# An antibody against an XRE-family helix-turn-helix domain

An arginine, long and positively charged, sits in a loop just beyond a helical isoleucine at this site. The target is the XRE-family helix-turn-helix domain of a DNA-binding transcriptional regulator from Eubacterium aggregans, and the binder is an antibody Fv. Nothing here is measured: all structures and binding effects are computed.

Target: MNSRIKEIRKSLNMTQDEFGKKIGVARNSVASYEIGRRTPTEAIILSICREFRVNEEWFRTGAGDMFIAMNEDEEIAAFCGDLCAGSDPLIAKIVLYYARLSDEDKAFVRRMIEDLGHLVQ

Starting binder: VH: EVQLEESGPELVKPGASVKISCKASGYSITDYPVNWLRQKPGQGLEWIGWVHEDNTAYNEKFKDKATLTADTSSSIVYMHLSSLTSDDNAVYFCTRDDLGIGLDYWGEGTLLTVSS VL: DILMTQTPLSLPVSLGDQASISCRSSQSLLDDKGNNKLEWYLQKPGQSPTLLIYKASNRFSGVPDRFSGSGSGTDFTLKISRVEAEDLGVYYCFQTVSDSFTFGAGTKLEVK

Modelled complex:
């Protein structure tokens, strides 16, 4: 279990300080967990699973996948959150430009995208 | 036999940095953290931090003063101290942390003198 | 940080006497497994410290049985049943229950 904390953190490309802030513990506590000096409490285990969408069975036993799969709506929501945080300014500008189009122009753009989708299938 | 060999005494000017080494033999430094301590003349012991591979923990007092690193291939642990002042005059100890027991093997100490 | 208070700061004794050193912490030193994360160290003059007692009451390998540790939670005691000359020096208590370790100020054991 303790070594899987480091696996989660590295998979998410997070520092120990960033990871600790999400679950309400100090950086030194995260470091202690990762080397096995301390074992996380039940509350910390559940917080890790909730905050990072970690499969609890995998975290406790190693069985199954590390992360709980997202459905399409959840995937879209996560992507939008990243855009709002500045992950891809060009895409954010494109989304804003589309949002400001008239209903007529939006319909035209949607038809073009659908036509392109048929061409690349 | 387990041994921790610290680098020799250091004499430095105010504002400089120093890197103190601790060479471990008789065991693998991937098995146990190494702790660093400070003892000013005539005073008690202060904990600075520990290092184990790429993992570290620091006393808040020293987080902007000390940086701990480990080179597992050479079996050497380092402590880098920056922006030295006369307040940093002390003996610095490295010691092995047997996580189930305690600080079981100690270096001989490194005397650091910051002279004006 | 957990404050560690040692008493007395100086303990003069005659050789052969019993000695008793107190360590009080500002917070409980019990970890989630029920262990008291309290250690005792001896630093003889001009030497590095050496481990005497871990988990409040366990003697480290090679430590004579005249040394004993006791206590739990916030109050701990180190006893030496018959002080010998080799026992003279400064005794420190040390906690590792938190992720910021702290020492007591030390108790100097010396001949009166």
């Amino acid at each position: 279990m303790n070594s899987r904390i480091k696996e989660i953190r590295k998979s998410l490309n997070m520092t120990q300080d960033e990871f600790g802030k999400k679950i309400g513990v100090a950086r030194n506590s995260v470091a202690s967990y990762e080397i096995g000096r301390r074992t996380p409490t039940e509350a910390i285990i559940l917080s890790i699973c909730r905050e990072f969408r970690v499969n609890e069975e995998w975290f406790r036993t190693g069985a199954g996948d590390m992360f709980i799969a997202m459905n399409e709506d959840e995937e879209i929501a996560a992507f939008c959150g990243d855009l709002c945080a500045g992950s891809d300014p060009l895409i954010a500008k494109i989304v804003l430009y589309y949002a400001r189009l008239s209903d007529e122009d939006k319909a035209f753009v949607r038809r073009m995208i659908e036509d392109l989708g048929h061409l690349v299938q | 036999e387990v041994q921790l060999e610290e680098s020799g005494p250091e004499l430095v000017k105010p504002g400089a940095s120093v890197k103190i080494s601790c060479k471990a033999s008789g065991y693998s430094i991937t098995d146990y953290p190494v702790n660093w301590l400070r003892q000013k003349p005539g005073q008690g012991l202060e904990w600075i931090g520990w290092v184990h591979e790429d993992n570290t923990a620091y006393n808040e007092k020293f987080k902007d003063k000390a940086t701990l690193t480990a080179d597992t291939s050479s079996s050497i642990v380092y402590m880098h101290l920056s922006s030295l002042t006369s307040d940093d005059n002390a003996v610095y100890f490295c010691t092995r942390d047997d996580l189930g027991i305690g600080l079981d093997y100690w270096g001989e100490g490194t005397l650091l003198t910051v002279s004006s | 940080d957990i404050l560690m208070t040692q008493t007395p700061l100086s303990l003069p004794v005659s050789l052969g006497d019993q000695a008793s050193i107190s360590c009080r912490s500002s917070q409980s030193l019990l970890d989630d497994k029920g262990n008291n994360k309290l250690e005792w160290y001896l630093q003889k003059p001009g030497q590095s410290p050496t481990l005497l007692i871990y988990k409040a009451s366990n003697r480290f390998s090679g430590v004579p049985d005249r040394f004993s540790g006791s206590g739990s939670g916030t109050d701990f005691t180190l006893k030496i049943s018959r002080v010998e000359a080799e026992d003279l020096g400064v005794y420190y208590c040390f906690q590792t229950v938190s992720d910021s370790f702290t020492f007591g100020a030390g108790t100097k054991l010396e001949v009166k």

Numbering is sequential along each chain. Binder residues are marked heavy or light; unmarked residues are the target's. Initially, CDR-H2 lies against Ile35 and its neighbors, CDR-H3 touches Arg37, and CDR-L3 spans Asn28 to Arg38. Each variant is built on and compared with the baseline, the best design so far.

## Heavy Asn55Met + light Thr96Leu

Is this variant affinity-enhancing, affinity-reducing or neutral? Affinity-reducing, the prediction says.

In CDR-H2, heavy Asn55 hydrogen-bonds to Gln16 and packs against Ile35; methionine, lacking the amide, rests on Lys6 and Glu34 instead. In CDR-L3, light Leu96 drops threonine's backbone hydrogen bond to Arg37. New salt bridges elsewhere apparently do not compensate.

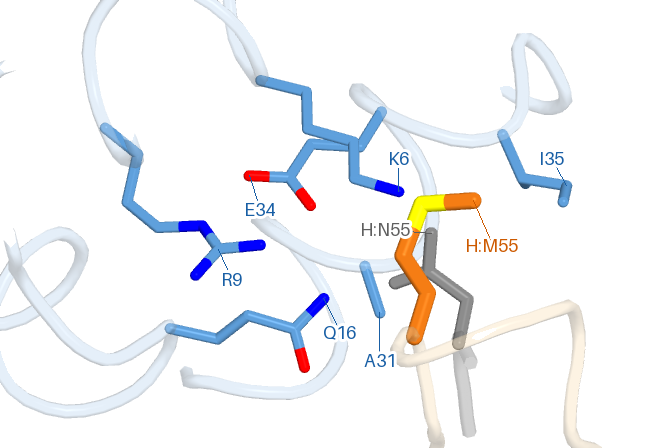
Heavy Asn55Met near Lys6, Gln16, Glu34 and Ile35, with the old side chain gray, the new one orange and target residues blue. Throughout, dashed lines are the polar contacts of just the one model drawn; the discussion ignores those that don't recur across predictions.

## Heavy Ala57Gly + light Phe101Thr

Does this give the target a stronger partner? No, a weaker one is predicted.

Heavy Ala57 packs against Asn28, and light Phe101 against Arg37. Their smaller replacements hardly reach either, and CDR-L3's backbone bonds rearrange. The lost packing plausibly matters.

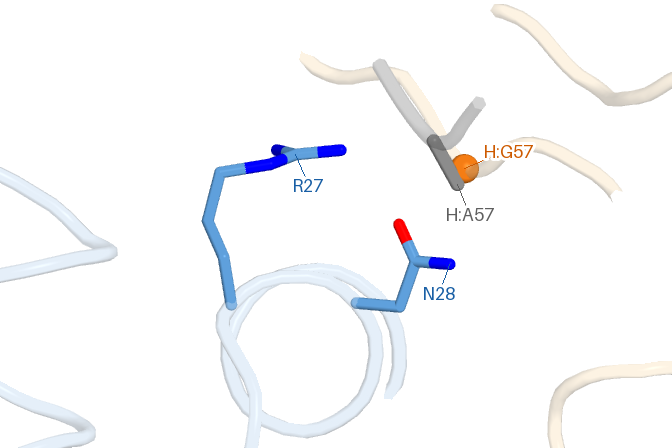
Heavy Ala57Gly beside Arg27 and Asn28.

## Heavy Thr56Glu + heavy Tyr58Asp

How would the binder fare with these replacements? Likely worse than the baseline.

Both acids form salt bridges with Arg27, but heavy position 56 loses its backbone bond there, and heavy Asn55 leaves Ile35. Exposed charge pairs may repay too little of the cost of shedding water.

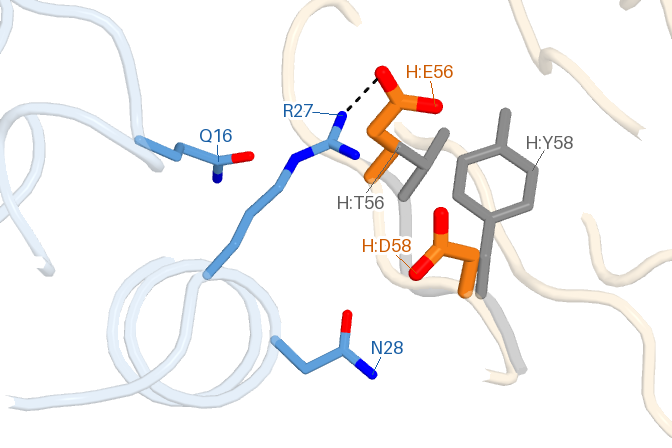
Heavy Thr56Glu + heavy Tyr58Asp near Arg27 and Asn28.

## Heavy Asn55Val + light Asp99Tyr

What is the expected effect on affinity? A large reduction.

Light Asp99 normally hydrogen-bonds to Ser29 and Ser32, makes a backbone bond with Asn28, and pairs with Arg37 and Arg38. Tyrosine is bulky and uncharged, while heavy Val55 lacks the amide for Gln16. No reliable binding arrangement emerges, so new contacts cannot be assessed.

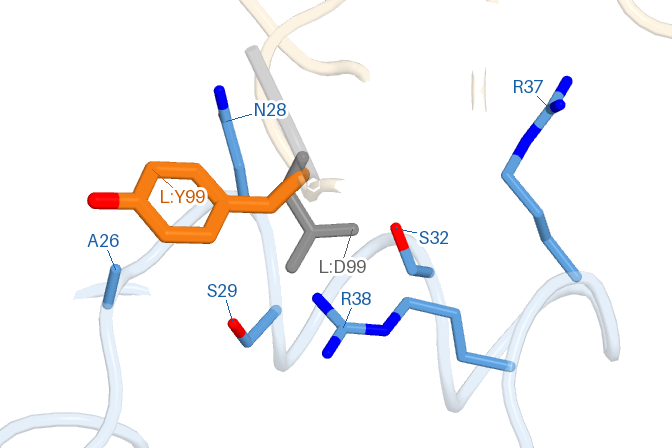
Light Asp99Tyr with Ser29, Ser32, Arg37 and Arg38.

## Heavy Trp50Ser + heavy Asn55Val

Would the target gain a better partner here? No, the model expects a weaker one.

Heavy Trp50 covers Ala31 and Ile35; serine exchanges that broad surface for a hydrogen bond to Arg37. Heavy Val55 packs against Ile35 and its neighbors but loses the Gln16 bond. This complex does take shape, suggesting that light Asp99Tyr was the main trouble previously.

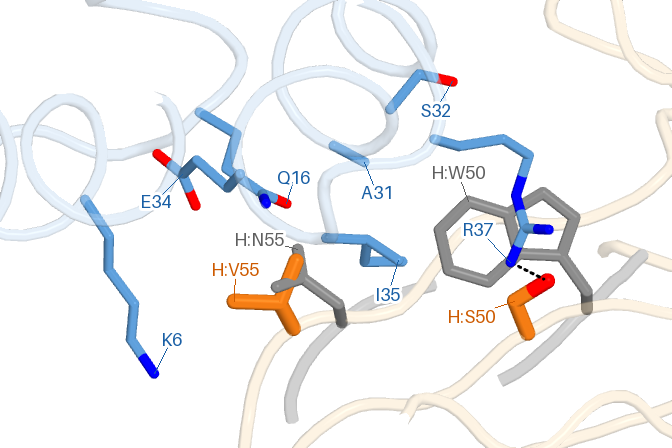
Heavy Trp50Ser + heavy Asn55Val around Gln16, Ala31, Ile35 and Arg37.

## Light Val97Tyr + light Ser100Tyr

Were the binder to carry these tyrosines, how would it do? Likely better, so this variant becomes the baseline.

Light Ser100 has no steady contact, whereas tyrosine reaches Asn28 and packs against it. Light position 97 only grazes the target before and after. The added packing may explain the gain, though neither replacement is tested alone.

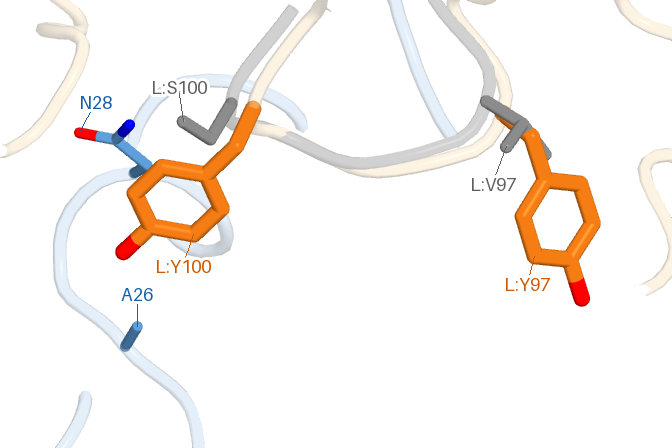
Light Val97Tyr + light Ser100Tyr near Ala26 and Asn28.

## Heavy Asn55Gln + light Asp99Glu

Does lengthening both side chains enhance affinity, reduce it or leave it alone? It sharply reduces predicted affinity.

Light Glu99 keeps the Ser29 bond but loses Ser32 and both salt bridges. Heavy Gln55 retains the baseline's contacts with Glu34 and Ile35 but misses Gln16. Length seems to matter even when chemistry is conserved.

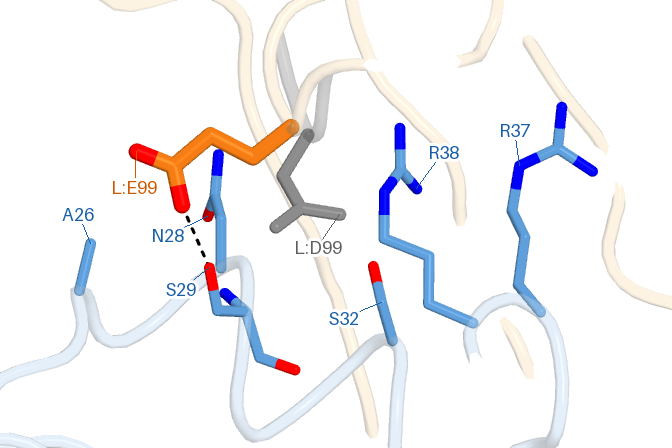
Light Asp99Glu among Asn28, Ser29, Ser32, Arg37 and Arg38.

## Heavy Trp50Tyr + heavy Tyr58Leu

Is this a stronger partner than the baseline? No, it is modelled as far weaker.

Heavy Tyr50 still covers Ala31 and Ile35 but loses tryptophan's packing on Ser32. Heavy Leu58 preserves the backbone bond to Asn28. These modest changes do not explain so large a drop.

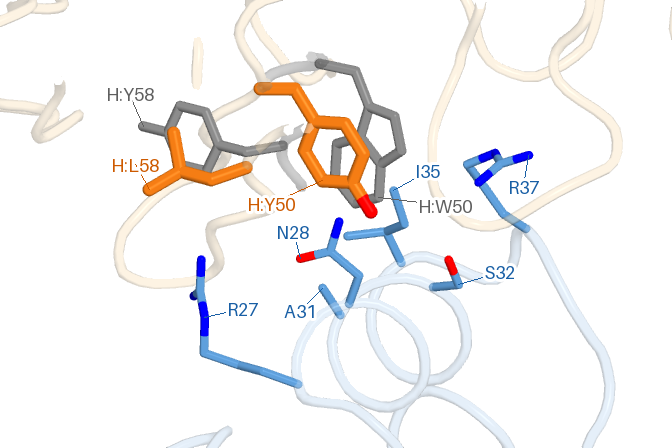
Heavy Trp50Tyr + heavy Tyr58Leu near Asn28, Ala31, Ser32 and Ile35.

## Heavy Glu53Gly + heavy Asp97Glu

How would this pair compare with the baseline? Likely better, and both replacements are carried forward.

In CDR-H3, heavy Asp97 has no steady contact; the longer glutamate forms a salt bridge with Arg37. Heavy Trp50 now packs against that arginine too, while light Asp99 releases it and CDR-L3's backbone bonds shift to Arg38. Giving each arginine its own acid may help. Heavy position 53 makes no lasting contact either way, and its contribution is unknown.

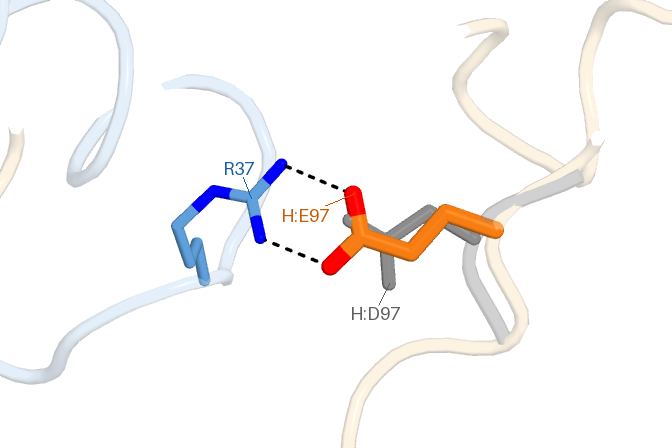
Heavy Asp97Glu beside Arg37.

## Heavy Tyr58Ile + light Thr96Asn

Which way does affinity move with this variant? Down, by prediction.

Heavy Ile58 keeps the backbone bond to Asn28, but light Asn96 loses threonine's backbone bond to Arg38. Light Asp99 also leaves Asn28, although light Tyr100 gains a hydrogen bond there. A shifted CDR-L3 may be the cost.

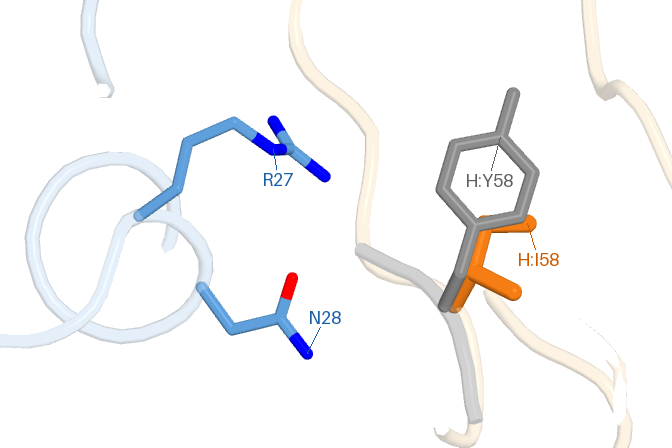
Heavy Tyr58Ile near Arg27 and Asn28.

## Heavy Asn55Asp + light Asp99Arg

Do these charge changes make a stronger partner? No, a much weaker one is expected.

Light Arg99 holds none of aspartate's contacts, plausibly repelled by the target's arginines. The antibody docks differently, with heavy Asp55 meeting Arg38 and Thr39 instead of Gln16 and Ile35.

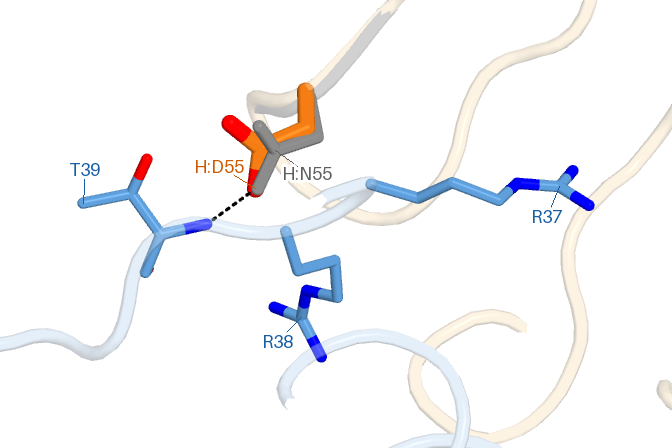
Heavy Asn55Asp with Arg37, Arg38 and Thr39, the old binder laid onto the new pose.

## Heavy His52Lys + heavy Glu97Tyr

How would a binder with these replacements fare? Likely far worse.

Heavy His52 packs against Ile35, and heavy Glu97 pairs with Arg37. Lysine adds positive charge near a basic site, and tyrosine cannot form the salt bridge. The model finds no convincing complex.

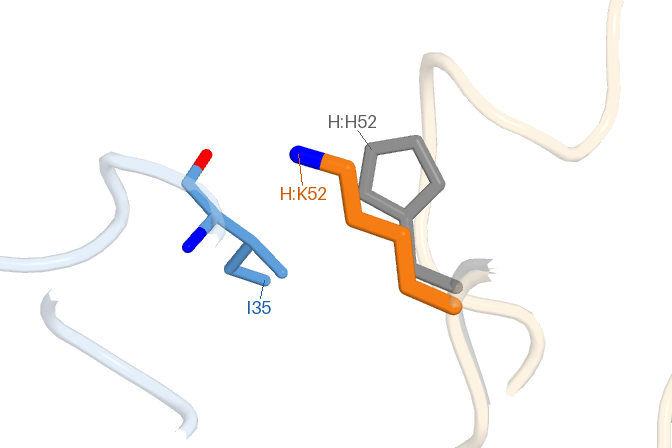
Heavy His52Lys near Ile35, the variant laid onto the earlier design's pose.

## Light Ser98Phe + light Asp99Gln

Is this pair enhancing, reducing or neutral? It greatly reduces computed affinity.

Light Phe98 loses serine's backbone bond to Arg38. Neutral light Gln99 merely brushes Ala26, Asn28 and Ser29, without aspartate's hydrogen bonds or salt bridge. Losing that network probably accounts for much of the decline.

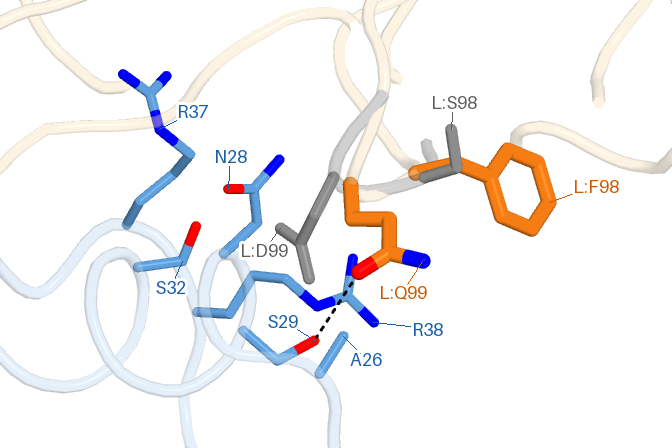
Light Ser98Phe + light Asp99Gln near Asn28, Ser29, Ser32 and Arg38.

## Heavy Asn55Tyr + light Thr96Asn

Does the target get a stronger partner this way? No, a far weaker one in the model.

Heavy Tyr55 packs widely and hydrogen-bonds to Lys6 and Glu34, but the Gln16 bond disappears, as does heavy Asp54's salt bridge with Lys6. Light Asn96 and light Tyr97 both lose their backbone bonds to Arg38. The larger ring may displace more than it adds.

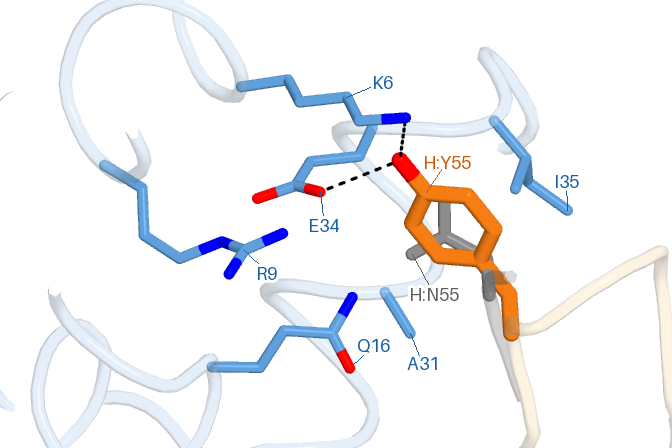
Heavy Asn55Tyr among Lys6, Gln16, Glu34 and Ile35.

## Heavy His52Lys + heavy Leu99Ile

Were the binder to carry these, where would it stand? Likely ahead of the baseline, so both are kept.

Heavy Lys52 packs against Ile35 as histidine did, and heavy Ile99 against Arg37 as leucine did, while heavy Trp50 leaves Ser32. The contacts do not explain the gain. Lysine's acceptability here suggests that heavy Glu97Tyr caused the earlier collapse.

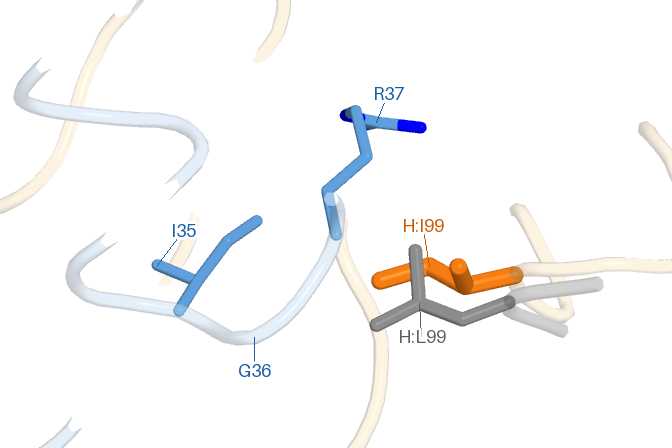
Heavy Leu99Ile near Ile35, Gly36 and Arg37.

## What this target wants

The best design combines heavy His52Lys + Glu53Gly + Asp97Glu + Leu99Ile with light Val97Tyr + Ser100Tyr. It is predicted to bind far better than the start, with a confidently modelled interface.

Final binder: VH: EVQLEESGPELVKPGASVKISCKASGYSITDYPVNWLRQKPGQGLEWIGWVKGDNTAYNEKFKDKATLTADTSSSIVYMHLSSLTSDDNAVYFCTREDIGIGLDYWGEGTLLTVSS VL: DILMTQTPLSLPVSLGDQASISCRSSQSLLDDKGNNKLEWYLQKPGQSPTLLIYKASNRFSGVPDRFSGSGSGTDFTLKISRVEAEDLGVYYCFQTYSDYFTFGAGTKLEVK

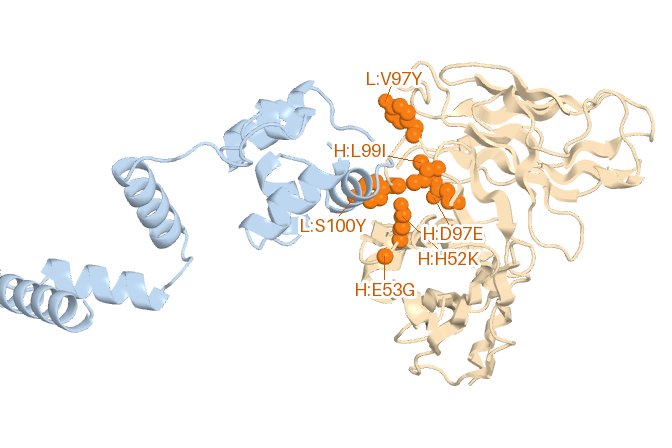
The final complex, with the target pale blue, the binder pale orange and side chains that differ from the start as orange spheres.

The predictions favor an acid for each loop arginine: heavy Glu97 for Arg37, and the short light Asp99 for Arg38, Ser29 and Ser32. They favor broad packing from heavy Trp50 across Ala31, Ile35 and Arg37, with heavy Lys52 on Ile35 and nonpolar heavy Ile99 and light Phe101 against Arg37. Heavy Asn55 supplies a small amide for Gln16, heavy Asp54 pairs with Lys6, and heavy Ala57 and light Tyr100 pack against Asn28.

Because replacements come in pairs, individual effects remain inferences. Still, the predictions disfavor replacing light Asp99 or heavy Asn55, shrinking heavy Trp50, and adding acids opposite Arg27. They also favor keeping heavy Tyr58 and light Thr96, even though their bonds to the target involve backbone atoms.